# A nanobody against a bacterial dehydratase

The surface covered by this nanobody spans helices, strands and loops of its target, a bacterial dehydratase. It combines nonpolar side chains, exposed backbone, and a polar corner where aspartates lie near a histidine.

Target sequence: MSEPAPGTVLPALTFGPFSRTLLALYAGVSGDHDPVHIDIDFAREAGLPDVFAHGMLSFGVLSRVVTRWSGMACLRSFRARFVSITHVHDLITCRGTVTEYLDEAGERRARIDLVVTAQDGRTTLTGEAVVAVDGFRDPPA

Starting nanobody: QVQLQESGGGLVQAGGSLRLSCAASGSTFIIERMGWYRQAPGKQREFVAISYGDDKFYAGSVKGRFTISRDNAKNTVYLQMNSLEPEDTAVYYCNVKIEGYEYWGQGTQVTVSA

Predicted structure:
Amino acid sequence: MSEPAPGTVLPALTFGPFSRTLLALYAGVSGDHDPVHIDIDFAREAGLPDVFAHGMLSFGVLSRVVTRWSGMACLRSFRARFVSITHVHDLITCRGTVTEYLDEAGERRARIDLVVTAQDGRTTLTGEAVVAVDGFRDPPA
Amino acid sequence: QVQLQESGGGLVQAGGSLRLSCAASGSTFIIERMGWYRQAPGKQREFVAISYGDDKFYAGSVKGRFTISRDNAKNTVYLQMNSLEPEDTAVYYCNVKIEGYEYWGQGTQVTVSA
Repeated sequence: MSEPAPGTVLPALTFGPFSRTLLALYAGVSGDHDPVHIDIDFAREAGLPDVFAHGMLSFGVLSRVVTRWSGMACLRSFRARFVSITHVHDLITCRGTVTEYLDEAGERRARIDLVVTAQDGRTTLTGEAVVAVDGFRDPPA
Repeated sequence: QVQLQESGGGLVQAGGSLRLSCAASGSTFIIERMGWYRQAPGKQREFVAISYGDDKFYAGSVKGRFTISRDNAKNTVYLQMNSLEPEDTAVYYCNVKIEGYEYWGQGTQVTVSA
């Protein structure tokens, strides 16, 4: 089995814009009715310029960089830190980079550093995933 | 289950300082928001300060006097309250949003005497 070298960049995932319609639909389906995501008057009273995206929406999008690469069955851990808000109408790009290989629980695994950036260069999320080696996309035989 | 532990309130003279803390515990999770609201007797609960990661927002009445900060390793938010005024007297409630769910602390009394 061929493993990607450390430093290998997974295919990026661009998502958005985070339209007001998307935020409203996500609020409904997720059950996260926090008014900072829905009600512009409430958001402005809380000191924000406008409504903004749910953090868990961006988290879910970020996870797809890893799961579409390795498959869900190979995912061993996935964690993220919420760094800054994703504003209404932002576009985000999710990136993953293989940083090292490790042996854990009798299994060879890869650690992947994750980052989400908005169109203006702001970092919105950082994270880490650990996946089993045989879940990586099709290395040469 | 998420549990919130608040501390740091008390009685202080005008011009003094207090530091509130609120620690979230229970499990490994993604914290979207940590911050503070307050409620004075007979008043509506009002926004004080909130951290969305590195993005920090303050009510106009506290801007320049209060500073919110986080210790991510301890999942703890702090509110440094300087130049306290009698109008800051209130019960301060920790507010956190974790994995889409909102949690409130039980409240911490802050009393500023003239």

Residues are numbered sequentially along each chain, not by an antibody scheme. All structures and binding outcomes here are computed, and none has been checked by experiment. Each step modifies the parent sequence, meaning the best design so far.

## Step 1: Ile30Thr and Gly100Pro

The complex with the Ile30Thr/Gly100Pro variant is predicted to be less tight than the parent's. In CDR1, Ile30 rests against the target's Met56 and Phe59, whereas the smaller, more polar threonine leaves them for Phe82. In CDR3, Pro100 leans on target Asp32, and the binder's Lys97 loses its hydrogen bond to target His37. Either substitution could be responsible, and neither is kept.

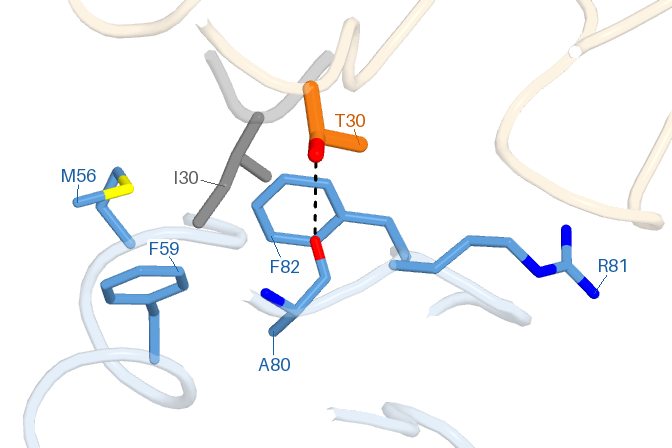
Ile30Thr near target Met56, Phe59 and Phe82, with the old side chain gray, the new one orange and the target's residues blue. Dashes in these pictures mark polar contacts in a single prediction; some don't hold up in repeat predictions, and the text doesn't count them.

## Step 2: Phe29Asp and Ile30Leu

When Phe29Asp and Ile30Leu are applied, binding should strengthen. Leu30 retains the target's Met56 and Phe59 and extends to Ala80 and Phe82, bridging helix and strand. Asp29 only grazes target Ala80, where phenylalanine had no stable contact. A better nonpolar fit for leucine is the likely explanation, although the pair is not separated. Both enter the parent sequence.

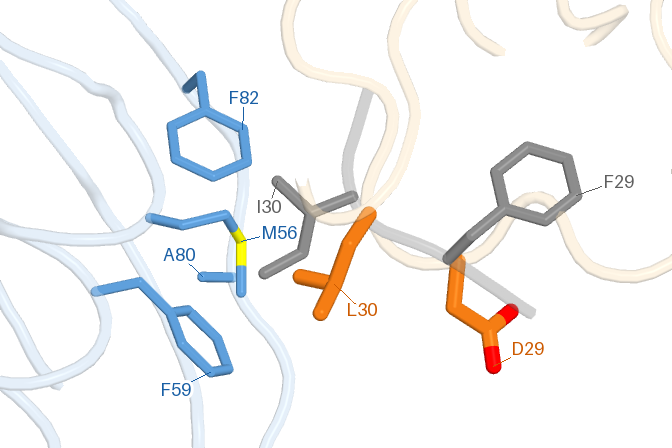
Ile30Leu and Phe29Asp beside target Met56, Phe59, Ala80 and Phe82.

## Step 3: Asp54Glu

Introducing Asp54Glu leaves predicted affinity about the same. This CDR2 residue forms a backbone-to-backbone hydrogen bond with target Val83, which either side chain permits. The longer glutamate also lies against Val83, to no evident benefit, and Asp54 stays.

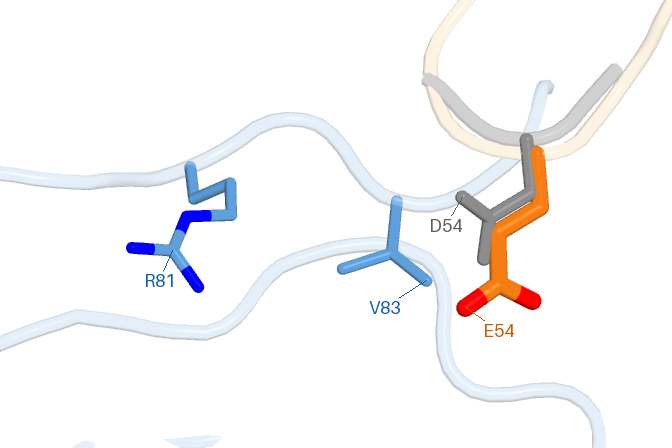
Asp54Glu with target Arg81 and Val83.

## Step 4: Tyr52Trp

The Tyr52Trp variant is modelled to be about as good a binder as the parent. The binder's Tyr52, in CDR2, sits among the target's Phe52, Phe82, Ser84 and Ile85. Tryptophan preserves these contacts and reaches His37 and Gly55 as well. The site appears to have room for a larger ring without rewarding it, so tyrosine remains.

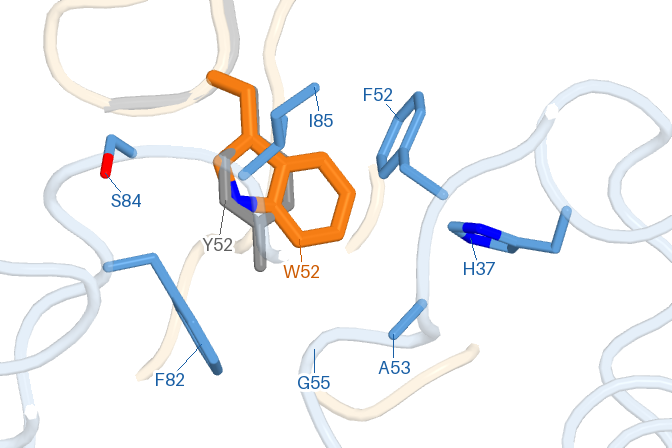
Tyr52Trp among target His37, Phe52, Gly55, Phe82, Ser84 and Ile85.

## Step 5: Ile31Leu and Tyr52Leu

The Ile31Leu/Tyr52Leu variant is expected to bind far less tightly than the parent. Leu52 still meets the target's Phe52 and Ile85 but gives up Phe82 and Ser84, suggesting that an aromatic ring is needed to span the site. Position 31 in CDR1 merely brushes target Phe82 before and after, though an indirect effect on its loop is possible. Both are discarded.

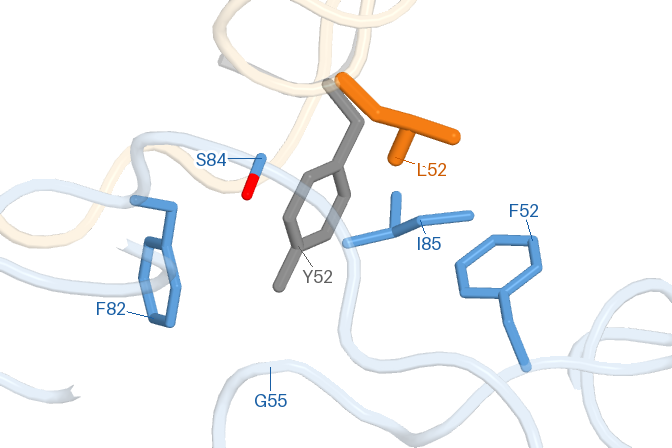
Tyr52Leu with target Phe52, Phe82, Ser84 and Ile85.

## Step 6: Ile31Leu and Gly53Lys

With Ile31Leu and Gly53Lys, binding should weaken sharply. Lys53 in CDR2, like the glycine, scarcely reaches the target's Phe82 and Val83, but the neighboring binder residue Tyr52 loses contact with Phe82. Replacing glycine may deny the loop a conformation it needs. However, Ile31Leu is shared with the previous step and could contribute to both losses. The parent is unchanged.

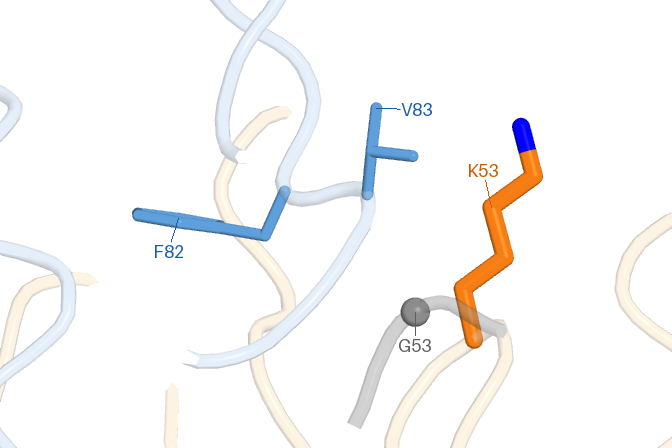
Gly53Lys beside target Phe82 and Val83.

## Step 7: Lys97Arg and Gly100Val

Introducing Lys97Arg and Gly100Val lowers predicted affinity. Lys97 in CDR3 forms salt bridges with the target's Asp32 and Asp34 and a hydrogen bond with His37. Arginine maintains the salt bridges but not the bond to His37, so charge alone may be insufficient. Val100 presses on target Asp32, as proline did, and displacing glycine could also be the cause. Neither is retained.

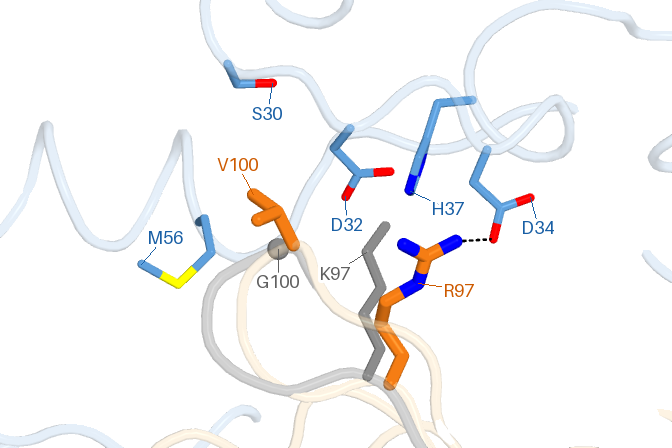
Lys97Arg and Gly100Val near target Asp32, Asp34 and His37.

## Step 8: Arg33Tyr

The Arg33Tyr variant is predicted to be a better binder than the parent. At this CDR1 position, a salt bridge to target Asp34 becomes a hydrogen bond. Since the binder's Lys97 already pairs with that aspartate, a neutral, less flexible donor may suit it better than another cation. The gain comes even though the binder's Glu32 loses a hydrogen bond to the backbone of target Met56. Tyr33 is carried forward.

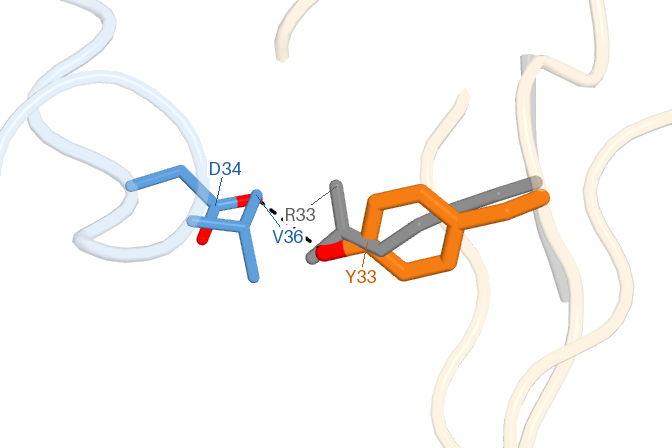
Arg33Tyr with target Asp34 and Val36.

## Step 9: Ile31Val and Glu102Asn

The modelled complex with the Ile31Val/Glu102Asn variant is about as tight as the parent's. Glu102 in CDR3 places a negative charge beside target Asp34, and asparagine replaces that repulsion with a hydrogen bond. Val31 stays at the fringe of target Phe82. The contacts do not explain why this seemingly favorable exchange brings no gain, and the parent stands.

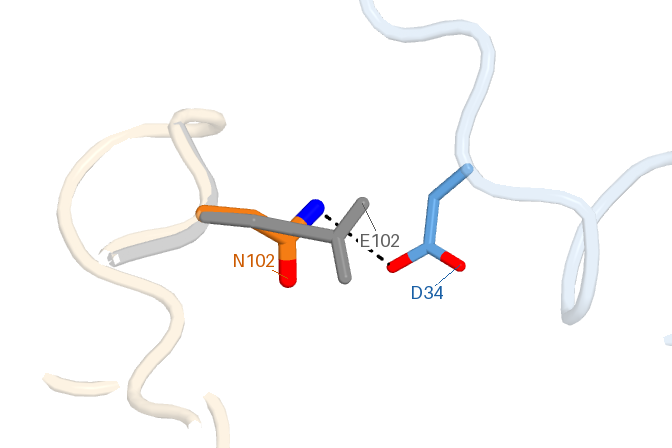
Glu102Asn beside target Asp34.

## Step 10: Phe57Leu and Glu102Gln

When Phe57Leu and Glu102Gln are applied, binding should grow stronger. Leu57 in CDR2 keeps phenylalanine's contacts with the target's Leu48 and Ile85 and adds Phe52. Gln102 lies against target Asp34 without glutamate's charge. Both look chemically suitable, but neither can take the credit, particularly as removing the same charge in the previous step gave no net benefit. Both join the parent sequence.

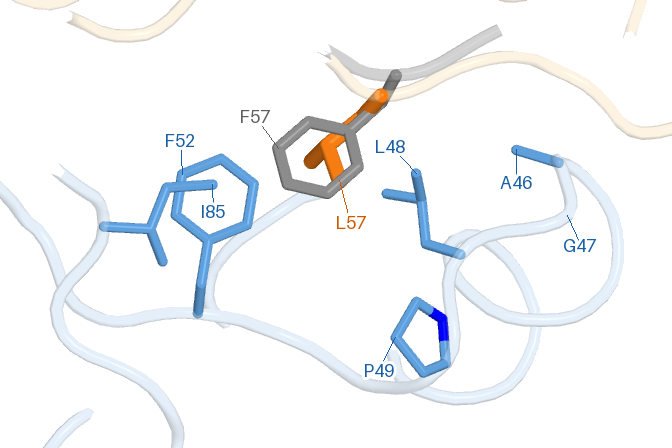
Phe57Leu among target Leu48, Phe52 and Ile85.

## Step 11: Leu30Tyr and Tyr58Ser

Introducing Leu30Tyr and Tyr58Ser roughly preserves predicted affinity. Tyr30 holds on to the target's Phe59 but trades Met56, Ala80 and Phe82 for contact with Arg79 and a hydrogen bond to the backbone of Phe78. The new interactions may offset the old. Position 58 in CDR2 only skims target Ala46 and Gly47 with either residue. Neither substitution is adopted.

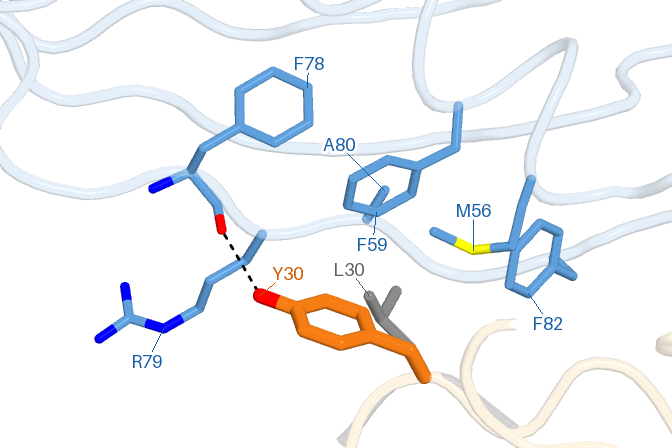
Leu30Tyr near target Met56, Phe59, Phe78, Arg79 and Phe82.

## Step 12: Leu30Val and Lys97His

The Leu30Val/Lys97His variant is computed to be a far worse binder than the parent. The shorter Val30 touches the target's Phe59 and Phe82 but misses Met56 and Ala80. His97, probably neutral, hydrogen-bonds to target Asp34 but forfeits lysine's salt bridges and its link to His37. The binder's Tyr33 picks up a hydrogen bond to target His37, apparently too little to compensate. Both substitutions are dropped.

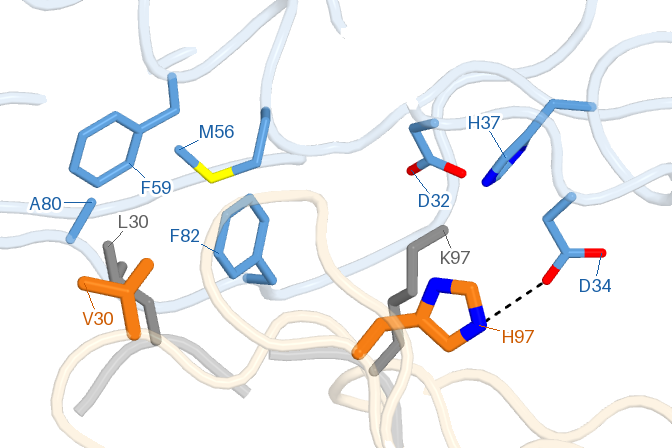
Leu30Val and Lys97His with target Asp32, Asp34, His37, Met56, Phe59 and Phe82.

## Step 13: Leu57Pro and Glu99Asp

The Leu57Pro/Glu99Asp variant is predicted to bind about as tightly as the parent. Pro57 keeps the target's Leu48 while releasing Phe52 and Ile85, and position 99 in CDR3 remains marginal to target Met56. This tolerance casts doubt on leucine's added contact as the source of the gain in step 10. The parent is retained.

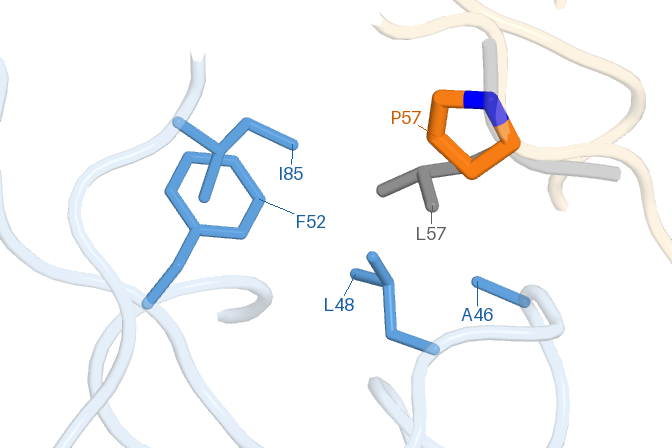
Leu57Pro with target Leu48, Phe52 and Ile85.

## Step 14: Leu30Val and Ile50Asn

With Leu30Val and Ile50Asn, binding should weaken. Valine again falls short of the target's Met56 and Ala80. In CDR2, Ile50 rests on target Phe52, whereas the polar asparagine finds no lasting partner. Lost nonpolar contact at either site could account for the result, and neither is kept. The milder loss here hints that Lys97His contributed to the large one in step 12.

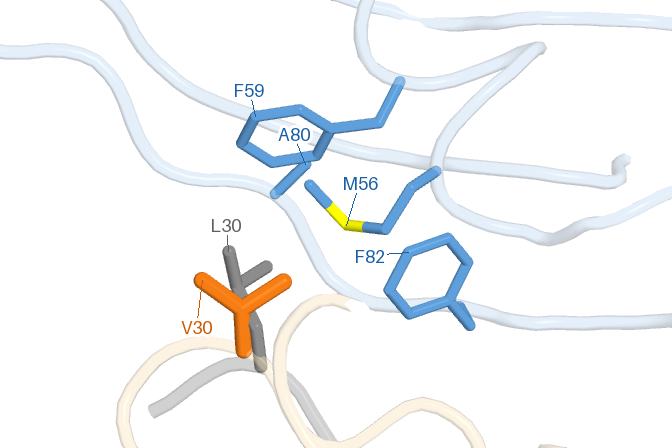
Leu30Val near target Met56, Phe59, Ala80 and Phe82.

## Step 15: Asp54Glu

Introducing Asp54Glu into the current parent again leaves predicted affinity essentially level. The backbone hydrogen bond to target Val83 persists, and the extra side-chain contact with Val83 seems to add little. Aspartate stays.

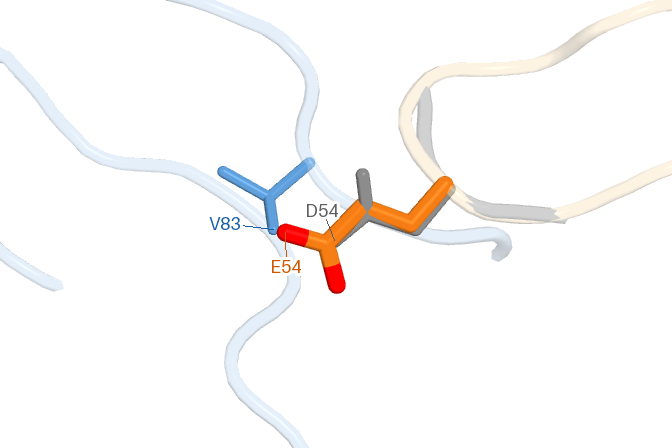
Asp54Glu beside target Val83.

## The resulting design

The best design comes from step 10 and carries Phe29Asp, Ile30Leu, Arg33Tyr, Phe57Leu and Glu102Gln. It is predicted to bind far better than the starting nanobody, and its interface is modelled with confidence.

Final sequence: QVQLQESGGGLVQAGGSLRLSCAASGSTDLIEYMGWYRQAPGKQREFVAISYGDDKLYAGSVKGRFTISRDNAKNTVYLQMNSLEPEDTAVYYCNVKIEGYQYWGQGTQVTVSA

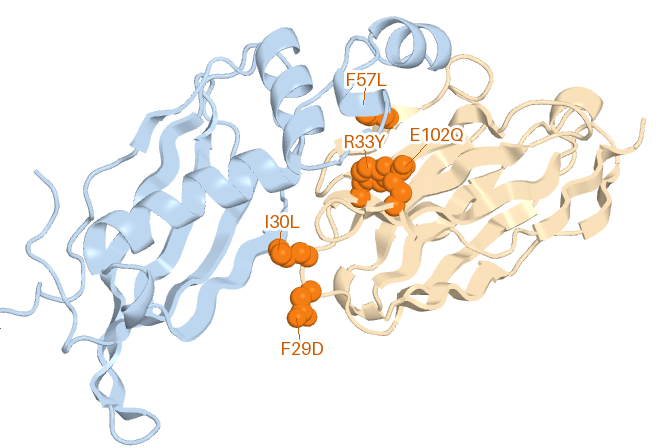
The final complex, with the target pale blue, the binder pale orange and the side chains that differ from the start as orange spheres.

## What this target asks of a binder

On the nonpolar surface, the predictions favor a side chain with reach at binder position 30: leucine spans the target's Met56, Phe59, Ala80 and Phe82, and tyrosine appears tolerated. They also favor an aromatic ring at binder position 52 and isoleucine at 50, both against target Phe52. Binder residues 54 and 55 hydrogen-bond to the backbone of target Val83 and Ile85. Either acidic residue serves at 54, and position 57 accepts leucine or proline.

At the polar corner, the predictions favor the binder's Lys97, which engages target Asp32, Asp34 and His37 together, with Tyr33 as a neutral partner for Asp34. Glutamine at binder position 102 is compatible, though its own contribution is uncertain.

The changes to avoid, all seen only in paired substitutions, are threonine or valine at binder position 30, leucine at 31 or 52, asparagine at 50, and replacement of Lys97, Gly53 or Gly100. Added contact alone does not ensure stronger predicted binding.